# An antibody interface with the putative regulatory protein DBX63_05955

An arginine projects from a helix of DBX63_05955, a putative regulatory protein from the Terrabacteria group. Glutamates follow it along the helix, and hydrophobic strand residues lie alongside. This surface is the site for a designed antibody Fv.

Target sequence: MAVRLVNVGFGNVVAASRIIAIVAPDSAPAKRVVQEARERSRLIDASHGRRTRAVVVMDSMHVVLSALQPETLAGRVAAETD

Starting design: VH: QVQLVQSGAEVKKPGSSVKVSCKASGYTFTNYYMHWVRQAPGQGLEWMGWIDVGDDKTQYNEKFKGRVTITADKSTSTAYMELSSLRSEDTAVYYCARDGWLEDYWGQGTTVTVSS VL: DIQMTQSPSSLSASVGDRVTITCKASQNIIIFLAWYQQKPGKAPKSLISSAFFLASGVPSRFSGSGSGTDFTLTISSLQPEDFATYFCQQEFDNPWTFGQGTKVEIK

The two are predicted to dock like this:
């Protein structure tokens, strides 16, 4: 089976079907999620030193930081349904 | 191993104050919020407030109207909750809880009894 | 404040039964819902975080599902040690708010 990939910035990709949430980085739950993911070595920084615009929660308990806006990522995930 | 160990049970008279301690170990104390939650006999859980241990910022449940003060001592990795002007309805088990994503850790609870 | 409503408030079940408990939030909390187990005289124990993720050491018979406002805790085959009270809690915003609890009793 082919796995559909979604670009989360700078050529980094994740499996679209394994994204469970995309949240803004400045919210209280996002800070909590990022901090614990970092401590558990499950944080993937795909922002390449740019300002984080989205926090992507994966069903594997990995967390991806993206410089793309949540709306952009959501649009890329939705495109798989065509 | 994350542990939160609370001070022992207290019996208090109405109008007095109580200060409950919560000693943390097994994690970086300043990286997490510490919450205080109470449970009256036969009742559900009630949030009292939190402290961001890193910068001492606090937020309190407005129900308590300034009767609650939450502090932390970074040198001993200990959080404190003080509740003043005690009333009989403040009889409860008081818990500290470390805020987390995948797991929250709770202290064993401190029973505070307010009786005349 | 975000209101959390559990149902049922209690249920009777036998060992081996499938048990389902629901929790409804008064507003969208995305996935930021936790489930706890509490036995008399004990602190709450984490079962599920972020609607889906099993806490450390929790048996695989426990599972969580849902997002937005409607969430479910399922125990696939009830064991004797599972007779307890279960609470949901939202961790989306302060103040933390909790469901009123569901007591699971022996039939």
């Amino acid at each position: 089976m082919a796995v559909r990939l979604v670009n989360v910035g700078f050529g980094n990709v994740v499996a679209a079907s394994r994204i469970i949430a995309i949240v803004a980085p400045d919210s209280a739950p996002a800070k909590r999620v990022v901090q614990e993911a970092r401590e558990r070595s499950r944080l993937i920084d795909a922002s390449h030193g740019r300002r984080t615009r989205a926090v992507v929660v994966m069903d594997s308990m990995h967390v991806v930081l993206s410089a793309l806006q949540p709306e952009t990522l959501a649009g890329r995930v939705a495109a798989e349904t065509d | 191993q994350v542990q939160l160990v609370q001070s022992g049970a207290e019996v208090k008279k109405p109008g007095s104050s109580v200060k409950v301690s919560c000693k943390a170990s097994g994690y970086t104390f300043t990286n997490y919020y510490m919450h205080w939650v109470r449970q009256a006999p036969g009742q559900g859980l009630e949030w009292m407030g939190w402290i961001d241990v890193g910068d001492d910022k606090t937020q309190y449940n407005e129900k308590f109207k300034g009767r609650v003060t939450i502090t932390a001592d970074k040198s001993t990795s200990t959080a404190y909750m003080e509740l003043s002007s005690l009333r009989s309805e403040d009889t409860a088990v008081y818990y500290c809880a470390r805020d987390g994503w995948l797991e929250d850790y709770w202290g064993q609870g401190t029973t505070v009894t307010v009786s005349s | 404040d975000i209101q959390m409503t559990q149902s049922p408030s209690s249920l009777s079940a036998s060992v081996g039964d499938r048990v389902t408990i629901t929790c409804k939030a008064s507003q969208n909390i995305i996935i930021f819902l936790a489930w706890y187990q509490q036995k008399p005289g004990k602190a709450p124990k984490s079962l599920i975080s972020s609607a889906f993720f099993l806490a450390s050491g929790v048996p695989s018979r426990f599972s969580g599902s849902g997002s937005g406002t409607d969430f479910t805790l399922t125990i696939s085959s009830l064991q004797p040690e599972d007779f307890a009270t279960y609470f949901c809690q939202q961790e989306f915003d302060n103040p933390w708010t909790f469901g009123q609890g569901t007591k699971v009793e022996i039939k």

Every structure and binding outcome described here comes from computation, not experiment. Binder residues carry H: (heavy chain) or L: (light chain), target residues have no prefix, and numbering is sequential along each chain. Each variant is compared with the parent sequence, the best design up to that point.

## The helix face and its flanks

The first variant combines H:Asn31Leu, H:Gly100Asp and L:Phe32Arg. Initially, H:Asn31 touches Gln35 and hydrogen-bonds to Glu39, H:Gly100 grazes Arg32 and Glu36, and L:Phe32 covers Val23 and Pro29. The model predicts greatly impaired binding. No reliable pose emerges, perhaps because the new charges sit poorly beside acidic Glu36 and nonpolar Val23.

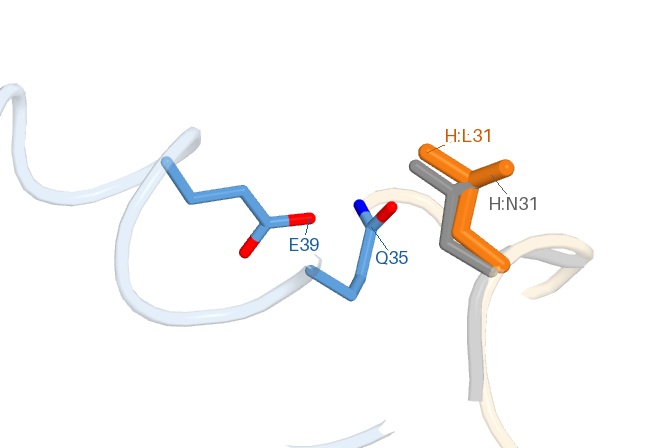
H:Asn31Leu overlaid on the parent pose near Gln35 and Glu39, with the old side chain gray, the new orange and target residues blue. The close-ups each come from a single predicted structure, whose polar contacts are dashed; the text follows the consensus of the predictions, so the two can differ.

Next come H:Asp99Asn, L:Glu91Asp and L:Asp93Ser. H:Asp99 forms a salt bridge with Arg32, L:Glu91 makes a backbone hydrogen bond to it, and L:Asp93 has no steady contact. With these edits in place, predicted engagement improves, and the variant becomes the parent sequence. L:Asp91 keeps the backbone bond and takes over the salt bridge, while H:Asn99 and the H:Gly100 backbone hydrogen-bond to Arg32. The shorter light-chain acid seems well placed to hold the arginine.

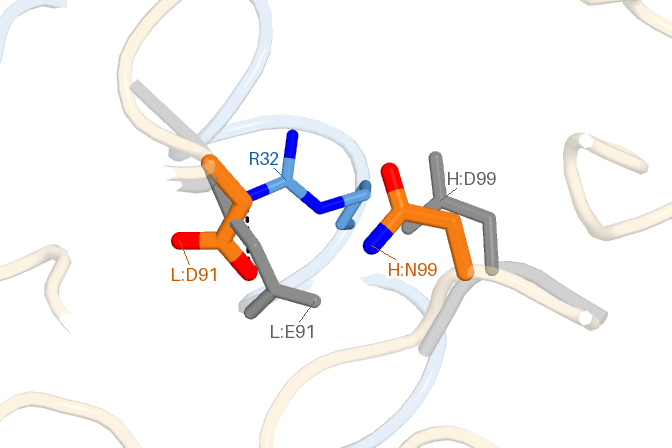
L:Glu91Asp and H:Asp99Asn around Arg32.

H:Tyr32Arg and L:Phe92Ile replace a tyrosine hydrogen-bonded to Glu39 and a ring resting on Pro29. Applied to the parent sequence, they are predicted to disfavor binding. H:Arg32 forms a salt bridge with Glu39, but L:Ile92 scarcely reaches Pro29, H:Asn31 loses its contacts, and H:Gly100 releases Arg32. The new charge pair apparently cannot repay those losses.

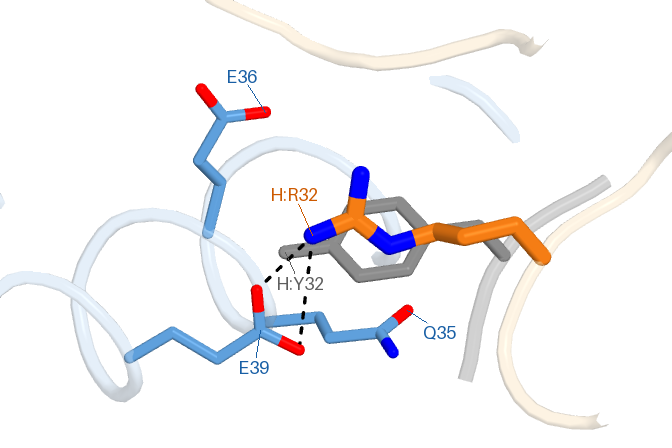
H:Tyr32Arg beside Gln35, Glu36 and Glu39.

H:Tyr33Asp alters a residue without steady contact, while L:Phe92Tyr adds a hydroxyl to the ring on Pro29. This variant shows improved predicted binding and is carried forward. L:Tyr92 stays on Pro29, H:Asp33 remains off the target, and L:Phe53 gains Val57. These contacts do not clearly explain the gain.

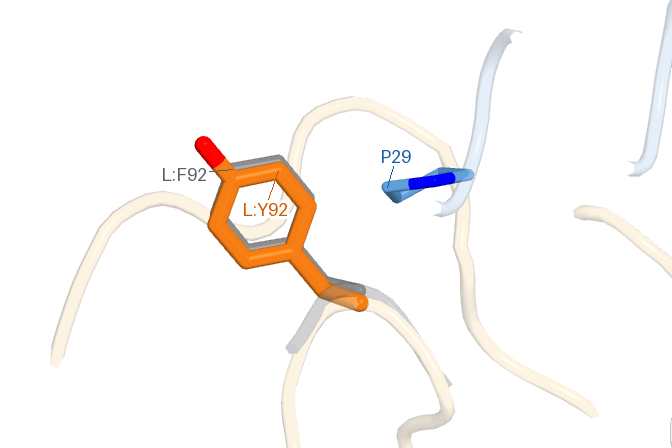
L:Phe92Tyr beside Pro29.

## The hydrophobic patch and neighboring charges

H:Trp101Val and L:Phe53Arg remove two aromatics. The tryptophan contacts Val33, Glu36, Ala37, Val57, Met61 and Val63, and the phenylalanine meets Val57, Asp59 and Met61. Model output indicates severely impaired binding. The H:Val101 side chain reaches only Val33 and Met61, L:Arg53 approaches the like-charged Arg42, and the heavy-chain hydrogen bonds to Arg32 disappear. Lost hydrophobic burial and repulsion may both contribute.

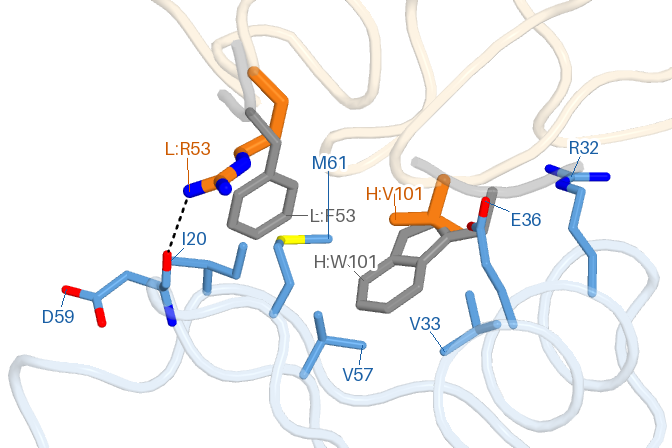
H:Trp101Val and L:Phe53Arg among Val33, Glu36, Val57, Asp59 and Met61.

H:Asn99Asp and L:Asp91Glu return two partners of Arg32, one hydrogen-bonded and one salt-bridged, to their starting identities. With both in place, the modelled target is engaged less well than by the parent sequence. The salt bridge moves back to H:Asp99, L:Glu91 keeps only its backbone bond, and L:Phe32 loses Val33. Since L:Ser93 is retained, this pair appears to matter in its own right.

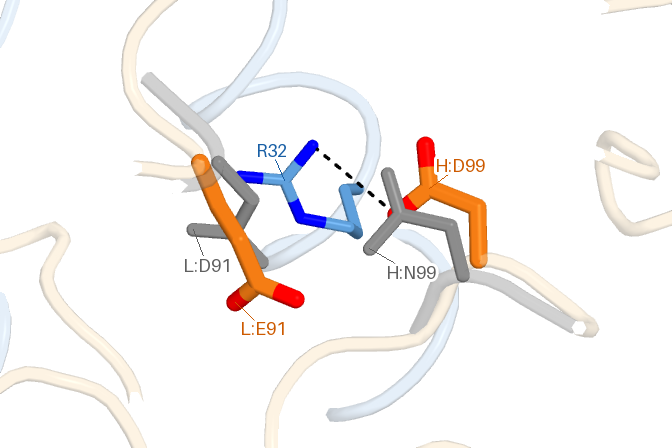
L:Asp91Glu and H:Asn99Asp around Arg32.

H:Leu102Glu is paired with H:Glu103Asn. The leucine lies against Arg40 and Met61 and makes a backbone bond to Glu36, which H:Glu103 only brushes. These edits strongly disfavor computed binding. H:Glu102 gains salt bridges to Arg40 and Arg42 but loses the backbone bond and brings its charge close to Glu36. Repulsion there, with the loss of heavy-chain hydrogen bonds to Arg32, probably outweighs the gains.

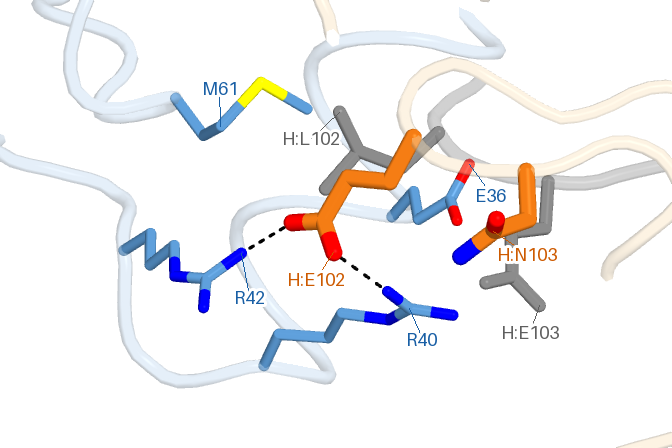
H:Leu102Glu and H:Glu103Asn with Glu36, Arg40, Arg42 and Met61.

H:Asn31Tyr and H:Gly100Trp enlarge the asparagine at Gln35 and Glu39 and the glycine bonded to Arg32. The variant shows sharply reduced predicted binding. Both rings make only glancing contact, and neither residue keeps its predecessor's hydrogen bond. Bulk may prevent a close approach to the helix.

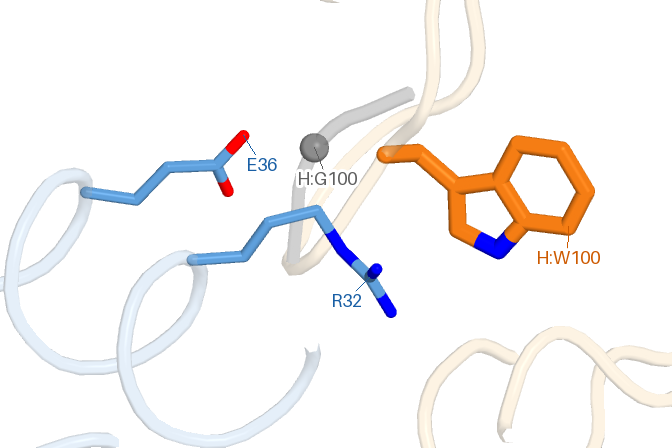
H:Gly100Trp near Arg32 and Glu36.

H:Asn31Met and H:Gly100Asp change the same partners of Glu39 and Arg32. The model reports heavily impaired binding. It cannot place the antibody confidently, as also happened with the earlier H:Asp100 variant. An acid beside Glu36 is a plausible cause, although that edit is not isolated.

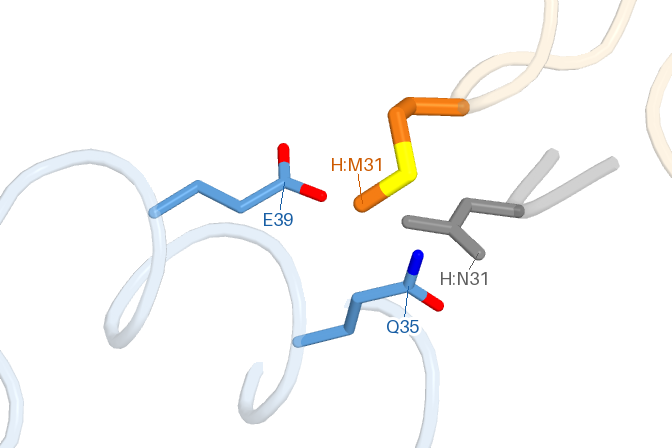
H:Asn31Met near Gln35 and Glu39.

H:Leu102Tyr and L:Phe52Asn replace the leucine on Arg40 and Met61 and the ring on Ile20. With them in place, predicted engagement is far worse. H:Tyr102 extends to Ala37 and Arg42 and hydrogen-bonds to the Met61 backbone. However, L:Asn52 leaves Ile20, H:Trp101 loses Val63, and the heavy-chain bonds to Arg32 break. The tyrosine may gain its contacts at its neighbors' expense.

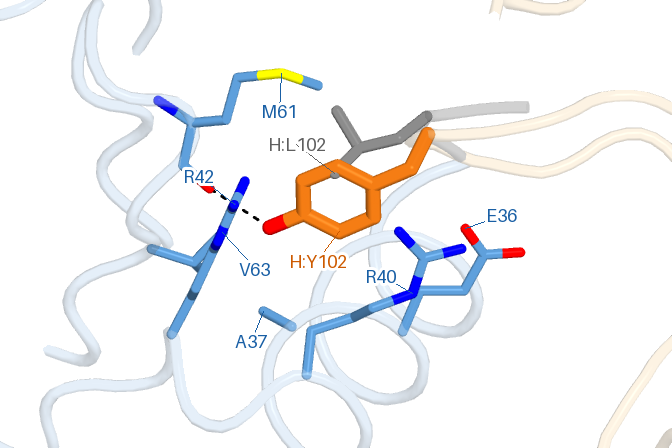
H:Leu102Tyr among Glu36, Ala37, Arg40, Arg42, Met61 and Val63.

H:Asn99Asp, L:Asp91Glu and L:Ser93Asp restore the starting acids at two Arg32 contacts and one noncontacting position. Applied to the parent sequence, they disfavor modelled binding. The salt bridge again shifts to H:Asp99, while the H:Asn31 bond to Glu39 and light-chain contacts with Val23 and Val33 are lost. This supports a preference for pairing Arg32 with the light-chain aspartate.

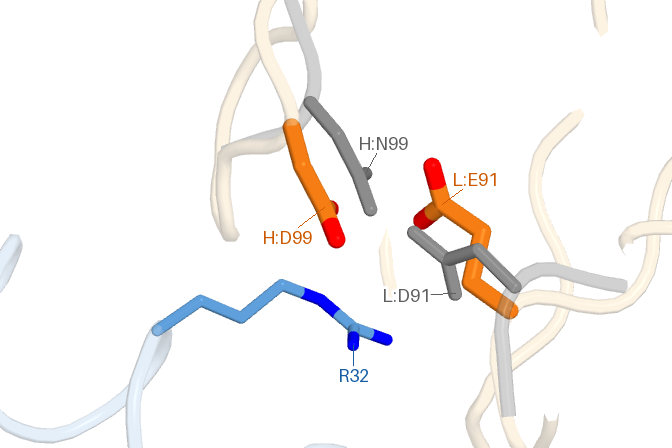
L:Asp91Glu and H:Asn99Asp beside Arg32.

H:Val53Pro changes a residue with no steady contact, and H:Trp101Phe shrinks the ring spanning the hydrophobic patch. The variant shows improved computed binding and becomes the parent sequence. H:Phe101 retains Val33, Glu36, Val57 and Val63 but gives up Ala37 and Met61. H:Tyr32 now also meets Arg32, Gln35 and Glu36, while H:Asn99 lets go of Arg32. A smaller aromatic may let the heavy chain settle closer while filling space that valine cannot, though the proline could also contribute.

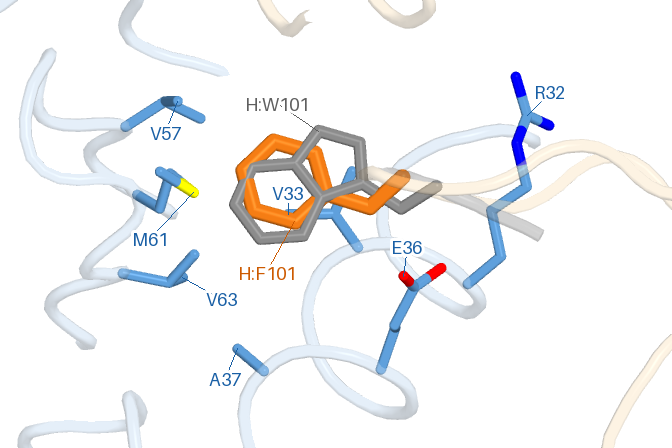
H:Trp101Phe among Val33, Glu36, Ala37, Val57, Met61 and Val63.

## The heavy-chain loops along the helix

H:Gly100Asp and H:Leu102Phe flank H:Phe101, replacing the glycine bonded to Arg32 and the leucine against Glu36, Arg40 and Met61. The prediction is for greatly impaired binding. No dependable pose results, consistent with the other H:Asp100 variants, so the effect of H:Phe102 remains unclear.

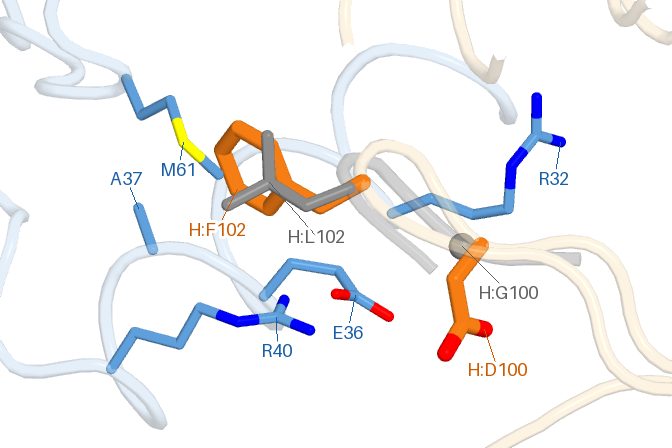
H:Leu102Phe and H:Gly100Asp with Arg32, Glu36, Ala37, Arg40 and Met61.

H:Tyr32Lys, H:Leu102Glu and L:Ile31Tyr alter the tyrosine lying along the helix, the same leucine, and an isoleucine touching Ala21. With these edits, the target is expected to be engaged far less well. The complex is too uncertain to assign contacts, but H:Glu102 may again repel Glu36, and lysine lacks the tyrosine's broad face.

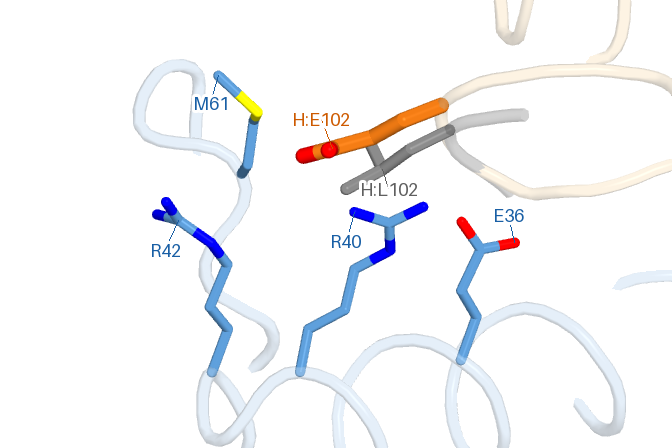
H:Leu102Glu overlaid on the parent pose near Glu36, Arg40, Arg42 and Met61.

H:Tyr32Leu, H:Gly100Asp and L:Phe52Pro replace residues that hydrogen-bond to Glu39, hydrogen-bond to Arg32 and cover Ile20, respectively. Together they strongly disfavor predicted binding. The model finds no trustworthy arrangement. H:Asp100 is again suspect, although removing two contacting rings could be costly too.

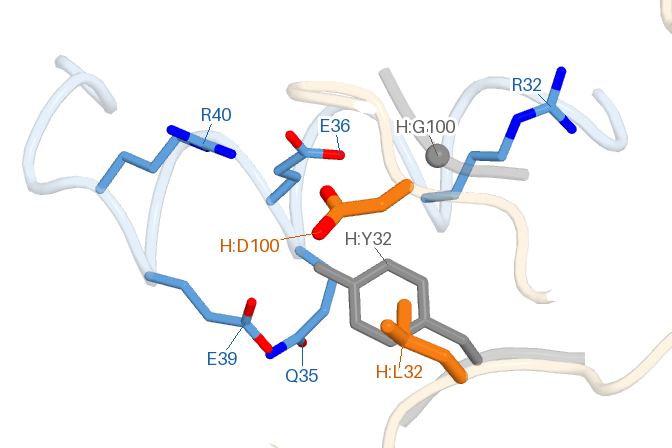
H:Tyr32Leu and H:Gly100Asp overlaid on the parent pose near Arg32, Gln35, Glu36, Glu39 and Arg40.

## The light-chain aromatics and the rim

H:Glu103Tyr and L:Phe53Tyr change a residue with a backbone bond to Glu36 and a ring touching Ile20 and Met61. The variant shows essentially unchanged predicted binding, and the parent sequence is kept. H:Tyr103 preserves the bond and leans on Glu36 and Arg40, whereas L:Tyr53 loses Ile20 and the H:Leu102 side chain leaves Glu36. Gains and losses appear to cancel.

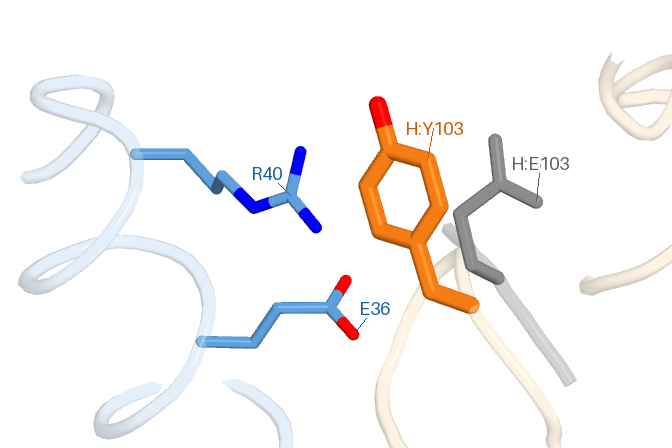
H:Glu103Tyr beside Glu36 and Arg40.

L:Phe32Val and L:Tyr92Arg replace both rings on Pro29, the first of which also covers Val23 and Val33. Model output points to severely impaired binding. Without a credible pose the cause is uncertain, but a small valine and a charged arginine probably cover this nonpolar surface poorly.

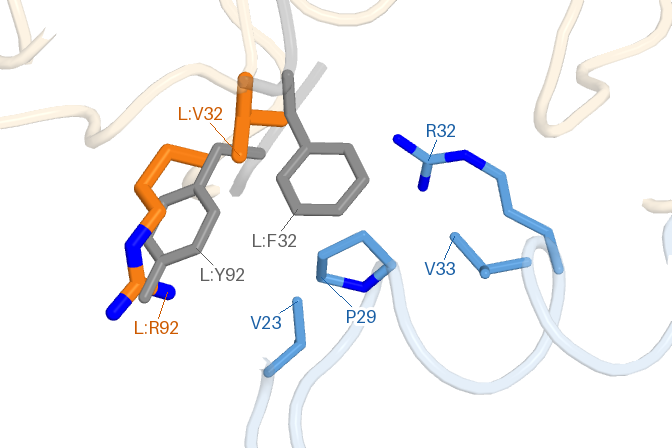
L:Phe32Val and L:Tyr92Arg overlaid on the parent pose near Val23, Pro29, Arg32 and Val33.

H:Arg98Pro, H:Tyr105Val and L:Phe53Ala replace a salt-bridge partner of Glu36, a tyrosine skimming Arg40, and the ring on Ile20 and Met61. With them in place, computed engagement is far worse. No pose is well supported. Proline cannot supply the salt bridge and may distort the loop, while alanine likely leaves hydrophobic surface uncovered.

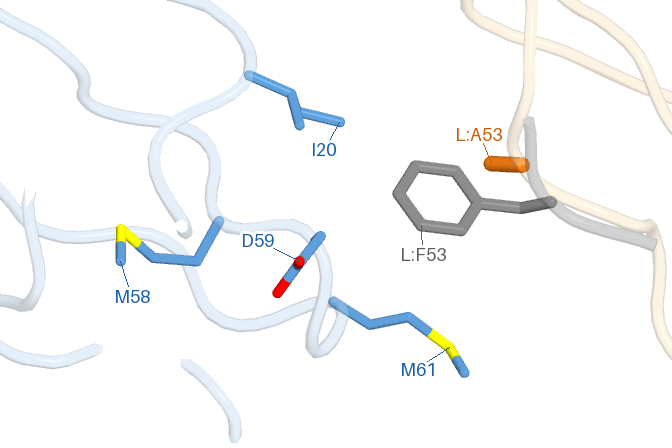
L:Phe53Ala overlaid on the parent pose near Ile20, Met58, Asp59 and Met61.

## The interface as a whole

The best design carries H:Tyr33Asp, H:Val53Pro, H:Asp99Asn, H:Trp101Phe, L:Glu91Asp, L:Phe92Tyr and L:Asp93Ser. It is predicted to bind far better than the starting design, with moderate confidence in the modelled interface.

Final design: VH: QVQLVQSGAEVKKPGSSVKVSCKASGYTFTNYDMHWVRQAPGQGLEWMGWIDPGDDKTQYNEKFKGRVTITADKSTSTAYMELSSLRSEDTAVYYCARNGFLEDYWGQGTTVTVSS VL: DIQMTQSPSSLSASVGDRVTITCKASQNIIIFLAWYQQKPGKAPKSLISSAFFLASGVPSRFSGSGSGTDFTLTISSLQPEDFATYFCQQDYSNPWTFGQGTKVEIK

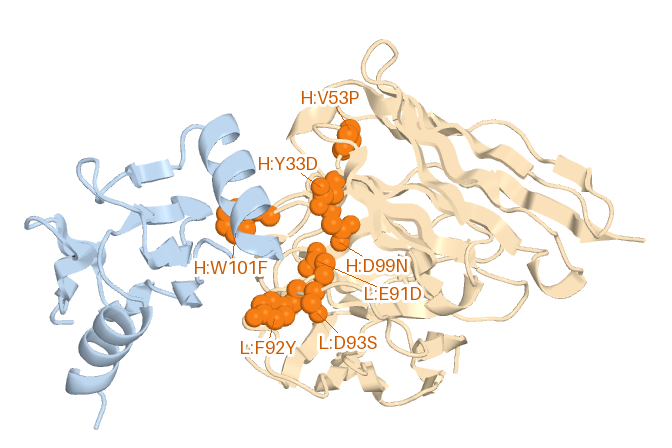
The final complex, with the target pale blue, the binder pale orange and side chains that differ from the start as orange spheres.

The predictions favor a binder that holds Arg32 with a short acid, L:Asp91, and the backbone of H:Gly100, with neutral H:Asn99 alongside. Glu36 is met by H:Arg98 and the backbone from H:Phe101 to H:Glu103, while H:Tyr32 lies along the helix and hydrogen-bonds to Glu39. The nonpolar surface favors an aromatic such as H:Phe101 over Val33, Val57 and Val63, with H:Leu102 on Met61. Light-chain rings complete the cover: L:Phe32 and L:Tyr92 around Pro29, and L:Phe52 and L:Phe53 on Ile20.

Because the edits come in groups, these individual preferences remain inferences. The predictions argue against acid or bulk in place of H:Gly100, acid in place of H:Leu102, and small or charged replacements for the contacting aromatics. They also disfavor adding salt bridges at the cost of existing hydrogen bonds and packing.